# A nanobody interface on an excisionase family DNA binding protein

The surface covered by the binder combined part of the target's C-terminal helix, the end of an earlier helix with the loop that follows it, and a loop near the N-terminus. The target was an excisionase family DNA binding protein from Verrucomicrobiaceae, possibly one domain of it, and the binder was a 119-residue nanobody (VHH). All structures and outcomes described here came from computational prediction and assessment of the interface, and none was measured.

Target sequence: MPPIRNIEPQNTMEHTEDRLISLAQAGERLSLSKRAIYRLIAKGDLPRPVKVGGATRLYASDITHYLVNLKSARK

Starting nanobody: QVQLQESGGGLVQAGGSLRLSCAASGSDFSTWSMGWYRQAPGKLRELVAAIGSEGGTMYADSVKGRFTISRDNAKNTVYLQMNSLKAEDTAVYYCNAWVRERGRLEPYWGQGTQVTVSS

In silico complex, binder last:
Amino acid sequence: MPPIRNIEPQNTMEHTEDRLISLAQAGERLSLSKRAIYRLIAKGDLPRPVKVGGATRLYASDITHYLVNLKSARK
Amino acid sequence: QVQLQESGGGLVQAGGSLRLSCAASGSDFSTWSMGWYRQAPGKLRELVAAIGSEGGTMYADSVKGRFTISRDNAKNTVYLQMNSLKAEDTAVYYCNAWVRERGRLEPYWGQGTQVTVSS
Repeated sequence: MPPIRNIEPQNTMEHTEDRLISLAQAGERLSLSKRAIYRLIAKGDLPRPVKVGGATRLYASDITHYLVNLKSARK
Repeated sequence: QVQLQESGGGLVQAGGSLRLSCAASGSDFSTWSMGWYRQAPGKLRELVAAIGSEGGTMYADSVKGRFTISRDNAKNTVYLQMNSLKAEDTAVYYCNAWVRERGRLEPYWGQGTQVTVSS
């Protein structure tokens, strides 16, 4: 494992967050439409998205959190 | 303010065990969902385990049967028991919490604790 001799531009080593995904990708993960994803954001059940170059994005960990909450509510 | 403090990381031989703790400050701990993520150099942060406010759990496939997440709401603490450790478990482990503030879920992360598994 080449440690720090070159700082590789994979640039995930400093991040406390995982990768960014589109709202369509979020919908695919949850089997929901993009409109349903916007509704979840508006309700506060997903975090506020970020804008990257005008595109709306969520972090993949936002989706994981949503899934774990759904699973936790089941008995 | 929500603050998360990990402890319990260190150097351990393959096959060994460690127990990570994440102490949380904040008033509504029992309502939070909590998790452990890890990040090895050059890799994306990945889920290890998560636990909901009512005790439901999720595990990454790579750790099922070896790691156990638990919480103690009286102590505002979440734990990760790691058994049968392998070299590929070497990473910085981050505790996180998902807290509802002003009607919105907000993520919080600890600073991380290093786990190093030697052969």

Residues were numbered sequentially along each chain, not by an antibody scheme. Each step applied one or more swaps to the baseline, the best design up to that point. The starting nanobody could not be placed reliably on the target, so its residues had no assignable contacts.

## The three CDR loops

Step 1 paired S33R in CDR1 with L105F in CDR3. The pair was computed to be neutral, and the baseline was kept. Adding a positive charge and an aromatic ring left the nanobody's placement uncertain.

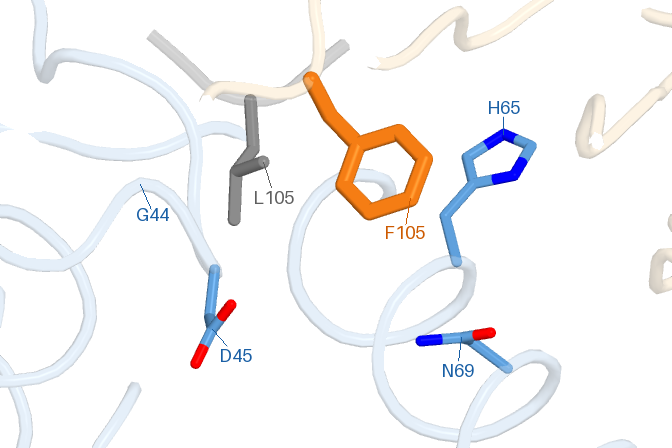
L105F with target G44, D45, H65 and N69; in the close-ups, the old side chain is gray, the new one orange and the target's residues blue. Dashes in these pictures mark polar contacts in a single prediction; a bond that most other predictions lack is treated as absent in the text.

Step 2 combined G55P in CDR2 with R104I in CDR3. The computed effect was negligible. Proline restricts a loop's backbone and isoleucine replaced a charge with a hydrophobic group, but no defined complex emerged.

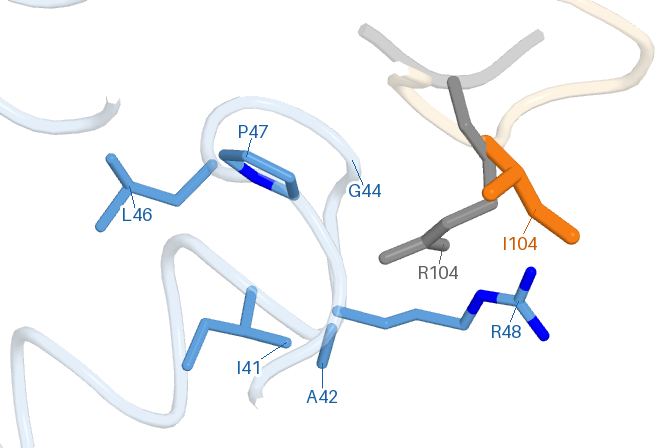
R104I with target I41, A42, G44, L46, P47 and R48.

In step 3, E54D shortened an acidic CDR2 side chain while preserving its charge. This too was computed to be neutral, with the binding geometry still unresolved.

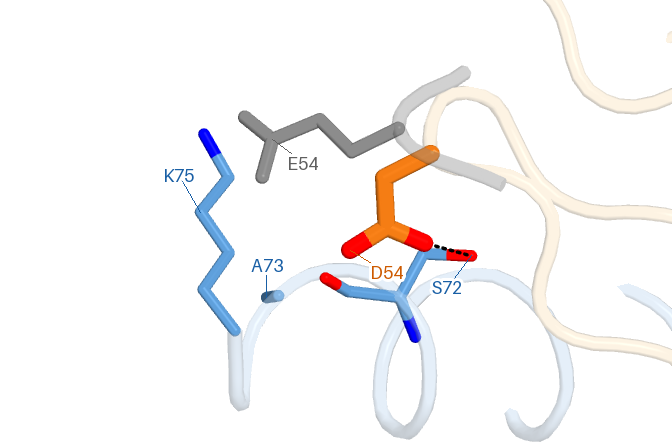
E54D with target S72, A73 and K75.

Step 4 introduced G52I in CDR2 together with G103I and R104K in CDR3. The set was computed to be unfavorable. Replacing two glycines with branched residues may have constrained the loops, although there were no dependable contacts to support that reading.

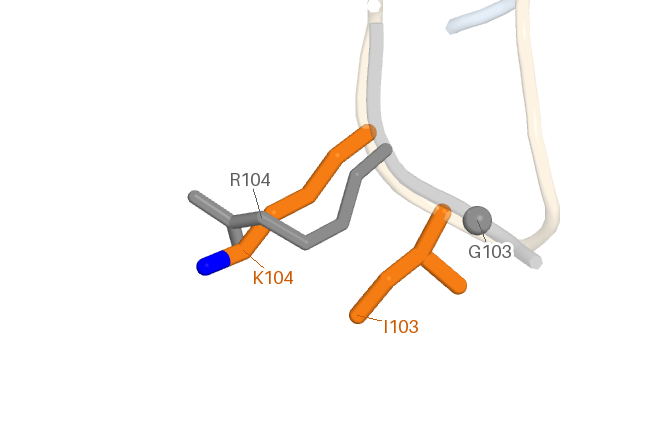
R104K and G103I, with the old binder laid onto the new pose and no target residue close enough to be drawn.

Step 5 placed a small polar side chain in CDR2 through G55S. It made no appreciable computed difference, and the nanobody remained without a settled position.

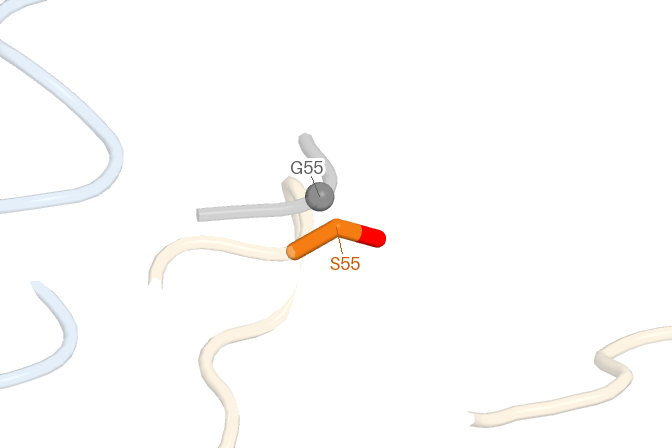
G55S, with no target residue close enough to be drawn.

Step 6 rewrote three consecutive CDR3 residues with G103E, R104S and L105Y. Despite making the loop more acidic, the change was computed to be neutral. The placement stayed uncertain, and the starting sequence remained the baseline.

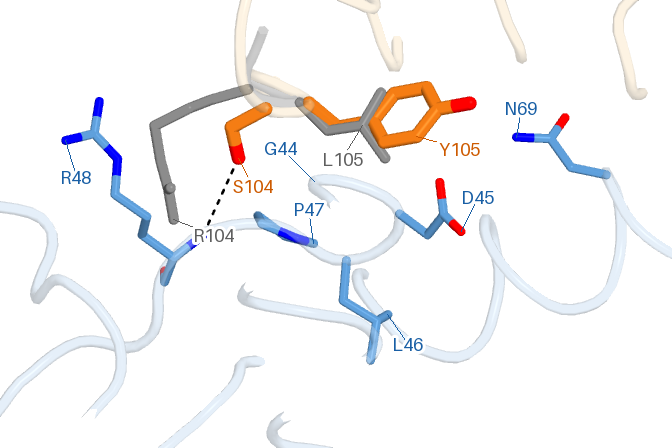
R104S and L105Y with target G44, D45, L46, P47, R48 and N69, the old binder laid onto the new pose.

## CDR1, CDR2 and the target's C-terminal helix

Step 7 made the single CDR2 swap M58L, exchanging a flexible hydrophobic side chain for a branched one. It was computed to be favorable and became the baseline. The nanobody now adopted a defined position, with L58 resting against target V68. Leucine has fewer accessible conformations than methionine and may have fitted this nonpolar patch more readily, though the unresolved starting complex allowed no direct comparison.

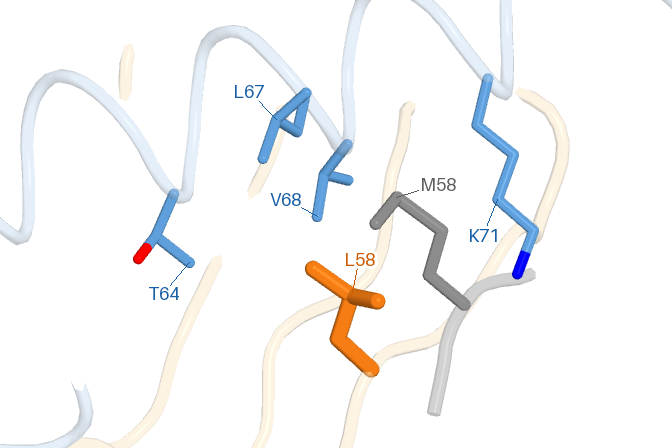
M58L with target T64, L67, V68 and K71.

Step 8 combined S33G with G52R. Binder S33 had formed hydrogen bonds with target H65 and N69, while binder G52 had only grazed target V68 and S72. The pair was computed to be strongly unfavorable, and the complex lost its defined geometry. Glycine removed the serine hydroxyl, and arginine probably needed more room than the helix left at position 52. Either could have caused the loss.

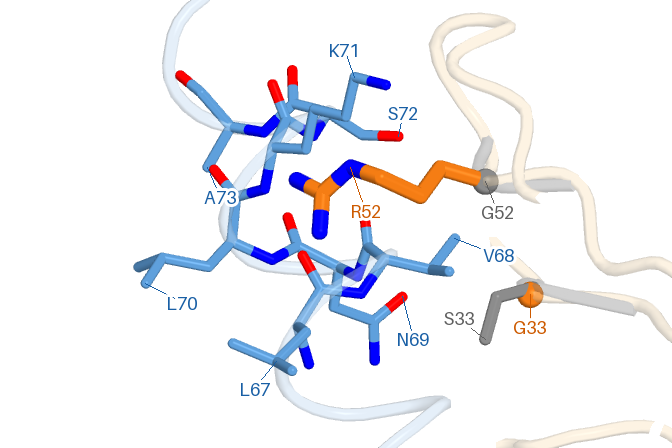
G52R and S33G with target residues L67 through A73, the variant laid onto the earlier design's pose.

In step 9, M34E replaced a CDR1 methionine that made marginal contact with target H65. The swap was computed to be unfavorable, and the variant could not be positioned reliably. This methionine normally points into a nanobody's core, so a buried charge may have disturbed the support for CDR1.

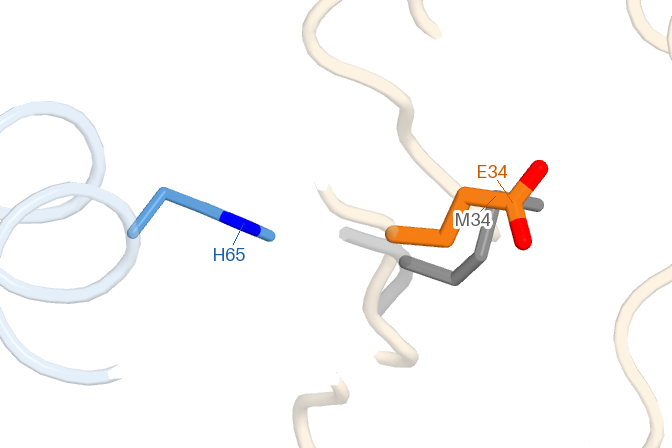
M34E with target H65.

## CDR3 and the surface around target G44 and H65

Step 10 tested R100Y with L105H. Binder R100 had made a salt bridge with target D45 and a hydrogen bond to the backbone of target G44, and binder L105 had shared a main-chain hydrogen bond with that same glycine. The computed result was unfavorable, with no dependable placement. Tyrosine cannot form the salt bridge, which offered a plausible cause, but the histidine may also have contributed.

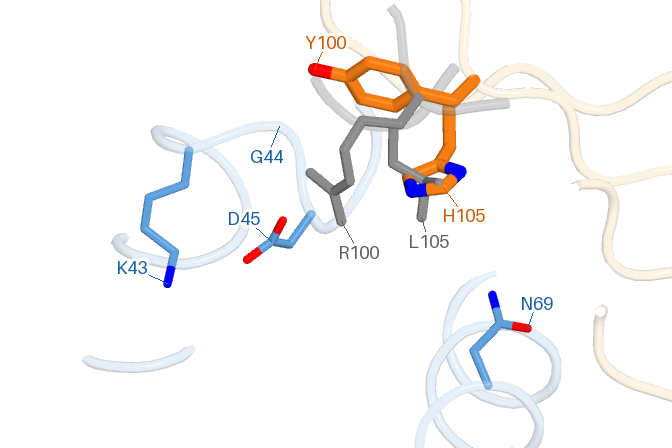
L105H and R100Y with target K43, G44, D45 and N69.

Step 11 brought together G35L, W98V and P107I. Binder G35 had brushed target H65, and binder P107 had lain against target P47. Binder W98 had covered target P47, S61, D62 and H65, also hydrogen bonding to the histidine.

The three swaps were computed to be unfavorable, and the nanobody shifted on the target. The new L35 met target H65 and V68, and I107 met target P47 and H65, but V98 reached only H65. Binder Y37 gained a hydrogen bond to target H65 as binder S33 lost its own. The added hydrophobic contacts apparently did not compensate for the large aromatic ring, although no swap was tested separately.

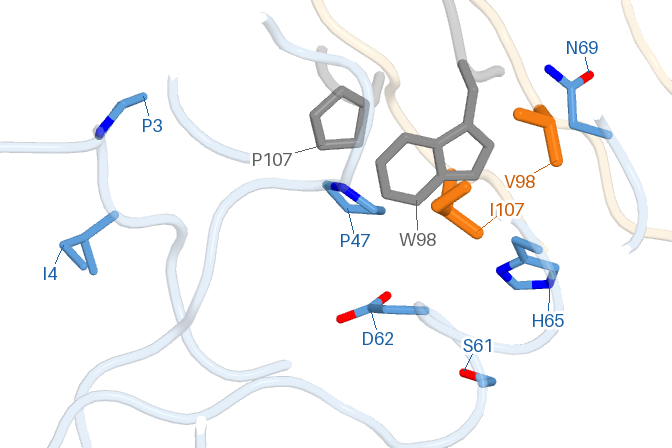
W98V and P107I with target P3, I4, P47, S61, D62, H65 and N69.

Step 12 made L105R alone, at the residue whose backbone bonded to target G44. It was computed to be unfavorable, and the nanobody's position became uncertain. Arginine can make the same main-chain bond, so the known contact did not explain the result. A charged side chain may have suited this spot poorly, even with the acidic target D45 nearby.

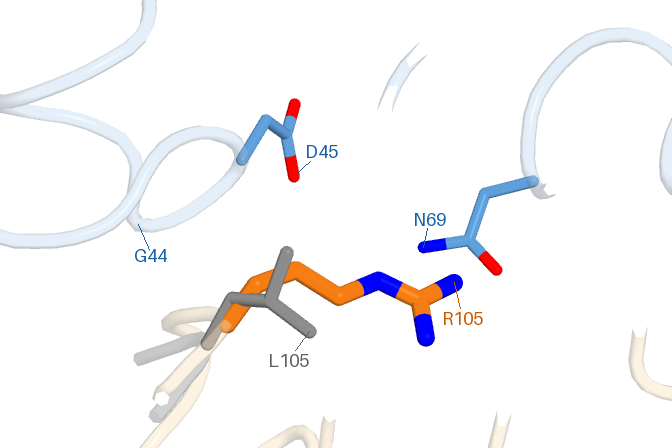
L105R with target G44, D45 and N69, the variant laid onto the earlier design's pose.

Step 13 coupled L105R with N96Q, lengthening a binder amide that had hydrogen bonded to target H65. This combination was also computed to be unfavorable and gave no reliable complex. Glutamine did not rescue the arginine variant, but its own effect could not be determined.

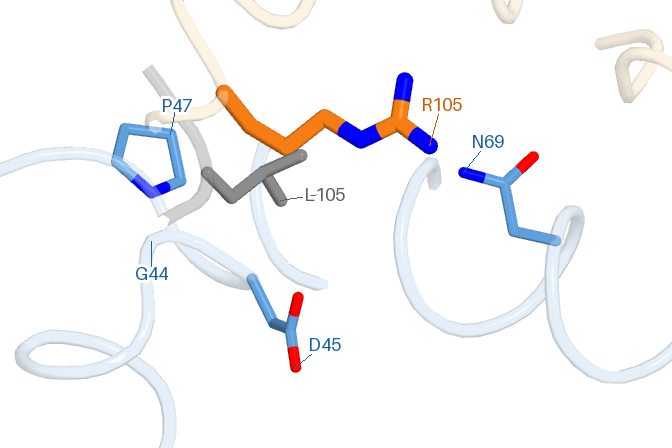
L105R with target G44, D45, P47 and N69.

Step 14 combined G56P in CDR2 with W98Y and L105M in CDR3. Binder G56 had made only glancing contact with target V68 and S72. Binder W98 had spanned target P47, S61, D62 and H65 with a hydrogen bond to H65, and binder L105 had bonded to target G44 through its backbone.

This set was computed to be strongly favorable, and all three swaps entered the baseline. The new P56 sat against target K71 and S72. Y98 covered the same residues as the tryptophan, but its hydrogen bonds now went to target S61 and D62, including the D62 backbone. M105 retained the main-chain bond and added contact with target D45 and P47. Elsewhere, binder S33 settled against target H65, and the backbone of binder E54 bonded to target S72.

Tyrosine plausibly suited its mixed polar and nonpolar site by offering both a ring and a hydroxyl. Proline may have steadied CDR2, and methionine may have adapted to the target loop. The gain could be assigned only to the set.

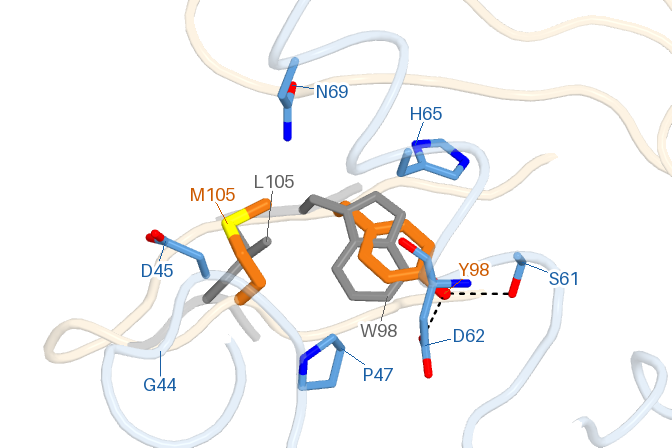
W98Y and L105M with target G44, D45, P47, S61, D62, H65 and N69.

Step 15 tested R104L. Binder R104 had hydrogen bonded to the backbone of target I41 and L46 and lain against target G44 and R48, bringing two positive charges close together. Its replacement was computed to be unfavorable.

Leucine kept only the contact with target R48. Binder R100 gained a hydrogen bond to the backbone of target K43, but binder M105 lost its bond to target G44, and binder S33 no longer rested against target H65. In this baseline, arginine's grip on the target backbone seemed to outweigh any charge repulsion.

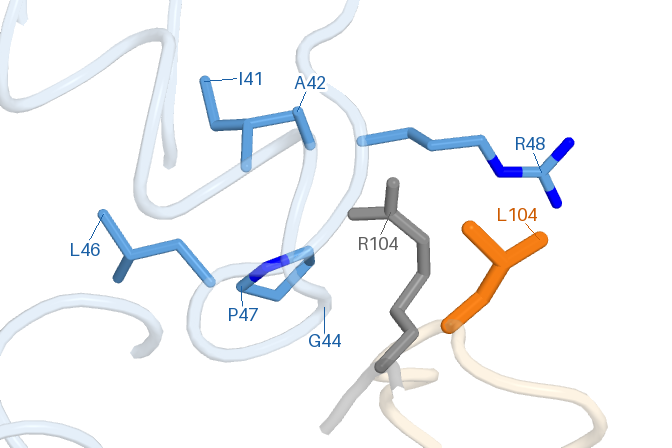
R104L with target I41, A42, G44, L46, P47 and R48.

## CDR2 and CDR3 along the target helix

Step 16 paired E54H with G55Y. Binder E54 had contacted target S72 and bonded to it through its backbone, whereas binder G55 had no consistent partner. The pair was computed to be favorable and was carried forward. H54 only skimmed target S72, Y55 made no persistent contact, and binder S33 lost its close packing with target H65. The contacts therefore did not account for the gain, which may have reflected the shape or charge of CDR2.

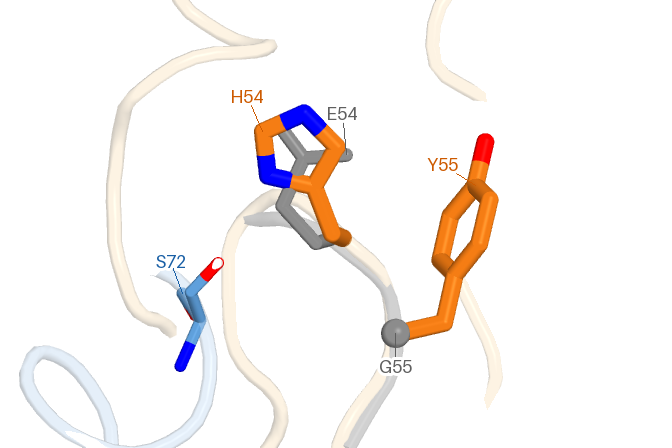
E54H and G55Y with target S72, the old binder laid onto the new pose.

Step 17 combined G52Q with Y98E. Binder G52 had lightly touched target V68 and S72, while binder Y98 had covered target P47, S61, D62 and H65 and hydrogen bonded to S61 and D62. The swaps were computed to be strongly unfavorable, and the placement became unreliable. Glutamate removed the ring and would have put a negative charge beside target D62. Glutamine may also have crowded the helix, so neither could be blamed alone.

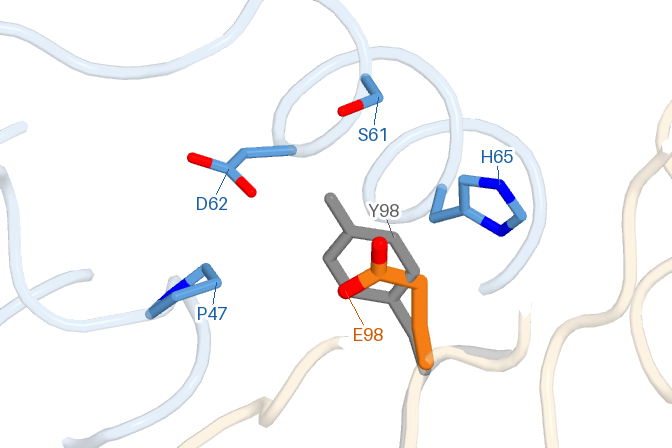
Y98E with target P47, S61, D62 and H65, the variant laid onto the earlier design's pose.

## The assembled interface

The best design was that of step 16, carrying E54H, G55Y, G56P, M58L, W98Y and L105M. It was computed to be far more favorable than the start and had a well-defined predicted interface.

Final nanobody: QVQLQESGGGLVQAGGSLRLSCAASGSDFSTWSMGWYRQAPGKLRELVAAIGSHYPTLYADSVKGRFTISRDNAKNTVYLQMNSLKAEDTAVYYCNAYVRERGRMEPYWGQGTQVTVSS

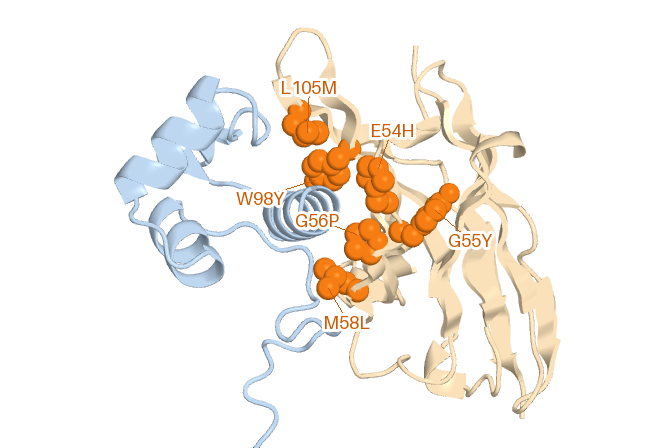
The whole final complex, with the target pale blue, the binder pale orange and the side chains that differ from the start as orange spheres.

## What the predictions favored on this target

The predictions favored an aromatic side chain with a hydrogen-bonding group at binder position 98, where tyrosine linked target P47 to S61, D62 and H65. Polar partners surrounded target H65, namely binder S33, Y37 and N96. Further along the helix, the favored design placed binder L58 on target V68, N11 and M13, and binder P56 on target K71 and S72, while the backbone of binder S53 bonded to S72.

At the target loop around G44, the predictions favored arginines at binder positions 100 and 104 and an uncharged, hydrophobic residue at 105. In the final model, binder R100 paired with target D45, and binder R104 lay against target G44 and R48, though its earlier hydrogen bonds were no longer evident. Binder M105 bonded to the target G44 backbone and contacted target L46, and binder P107 covered target P47.

Unchanged residues held the target's N-terminal loop. Binder R45, L47 and Y59 made main-chain hydrogen bonds with target D18, T16, and N11 and M13, respectively, and binder K64 also bonded to target N11. These positions were never varied, so their side-chain preferences remained unknown.

The clearest swaps to avoid were M34E, R104L and L105R, each computed to be unfavorable alone. On evidence from combined swaps only, the predictions also argued against enlarging binder G52, removing the hydroxyl of binder S33 or the charge of binder R100, and placing a small or acidic side chain at binder position 98.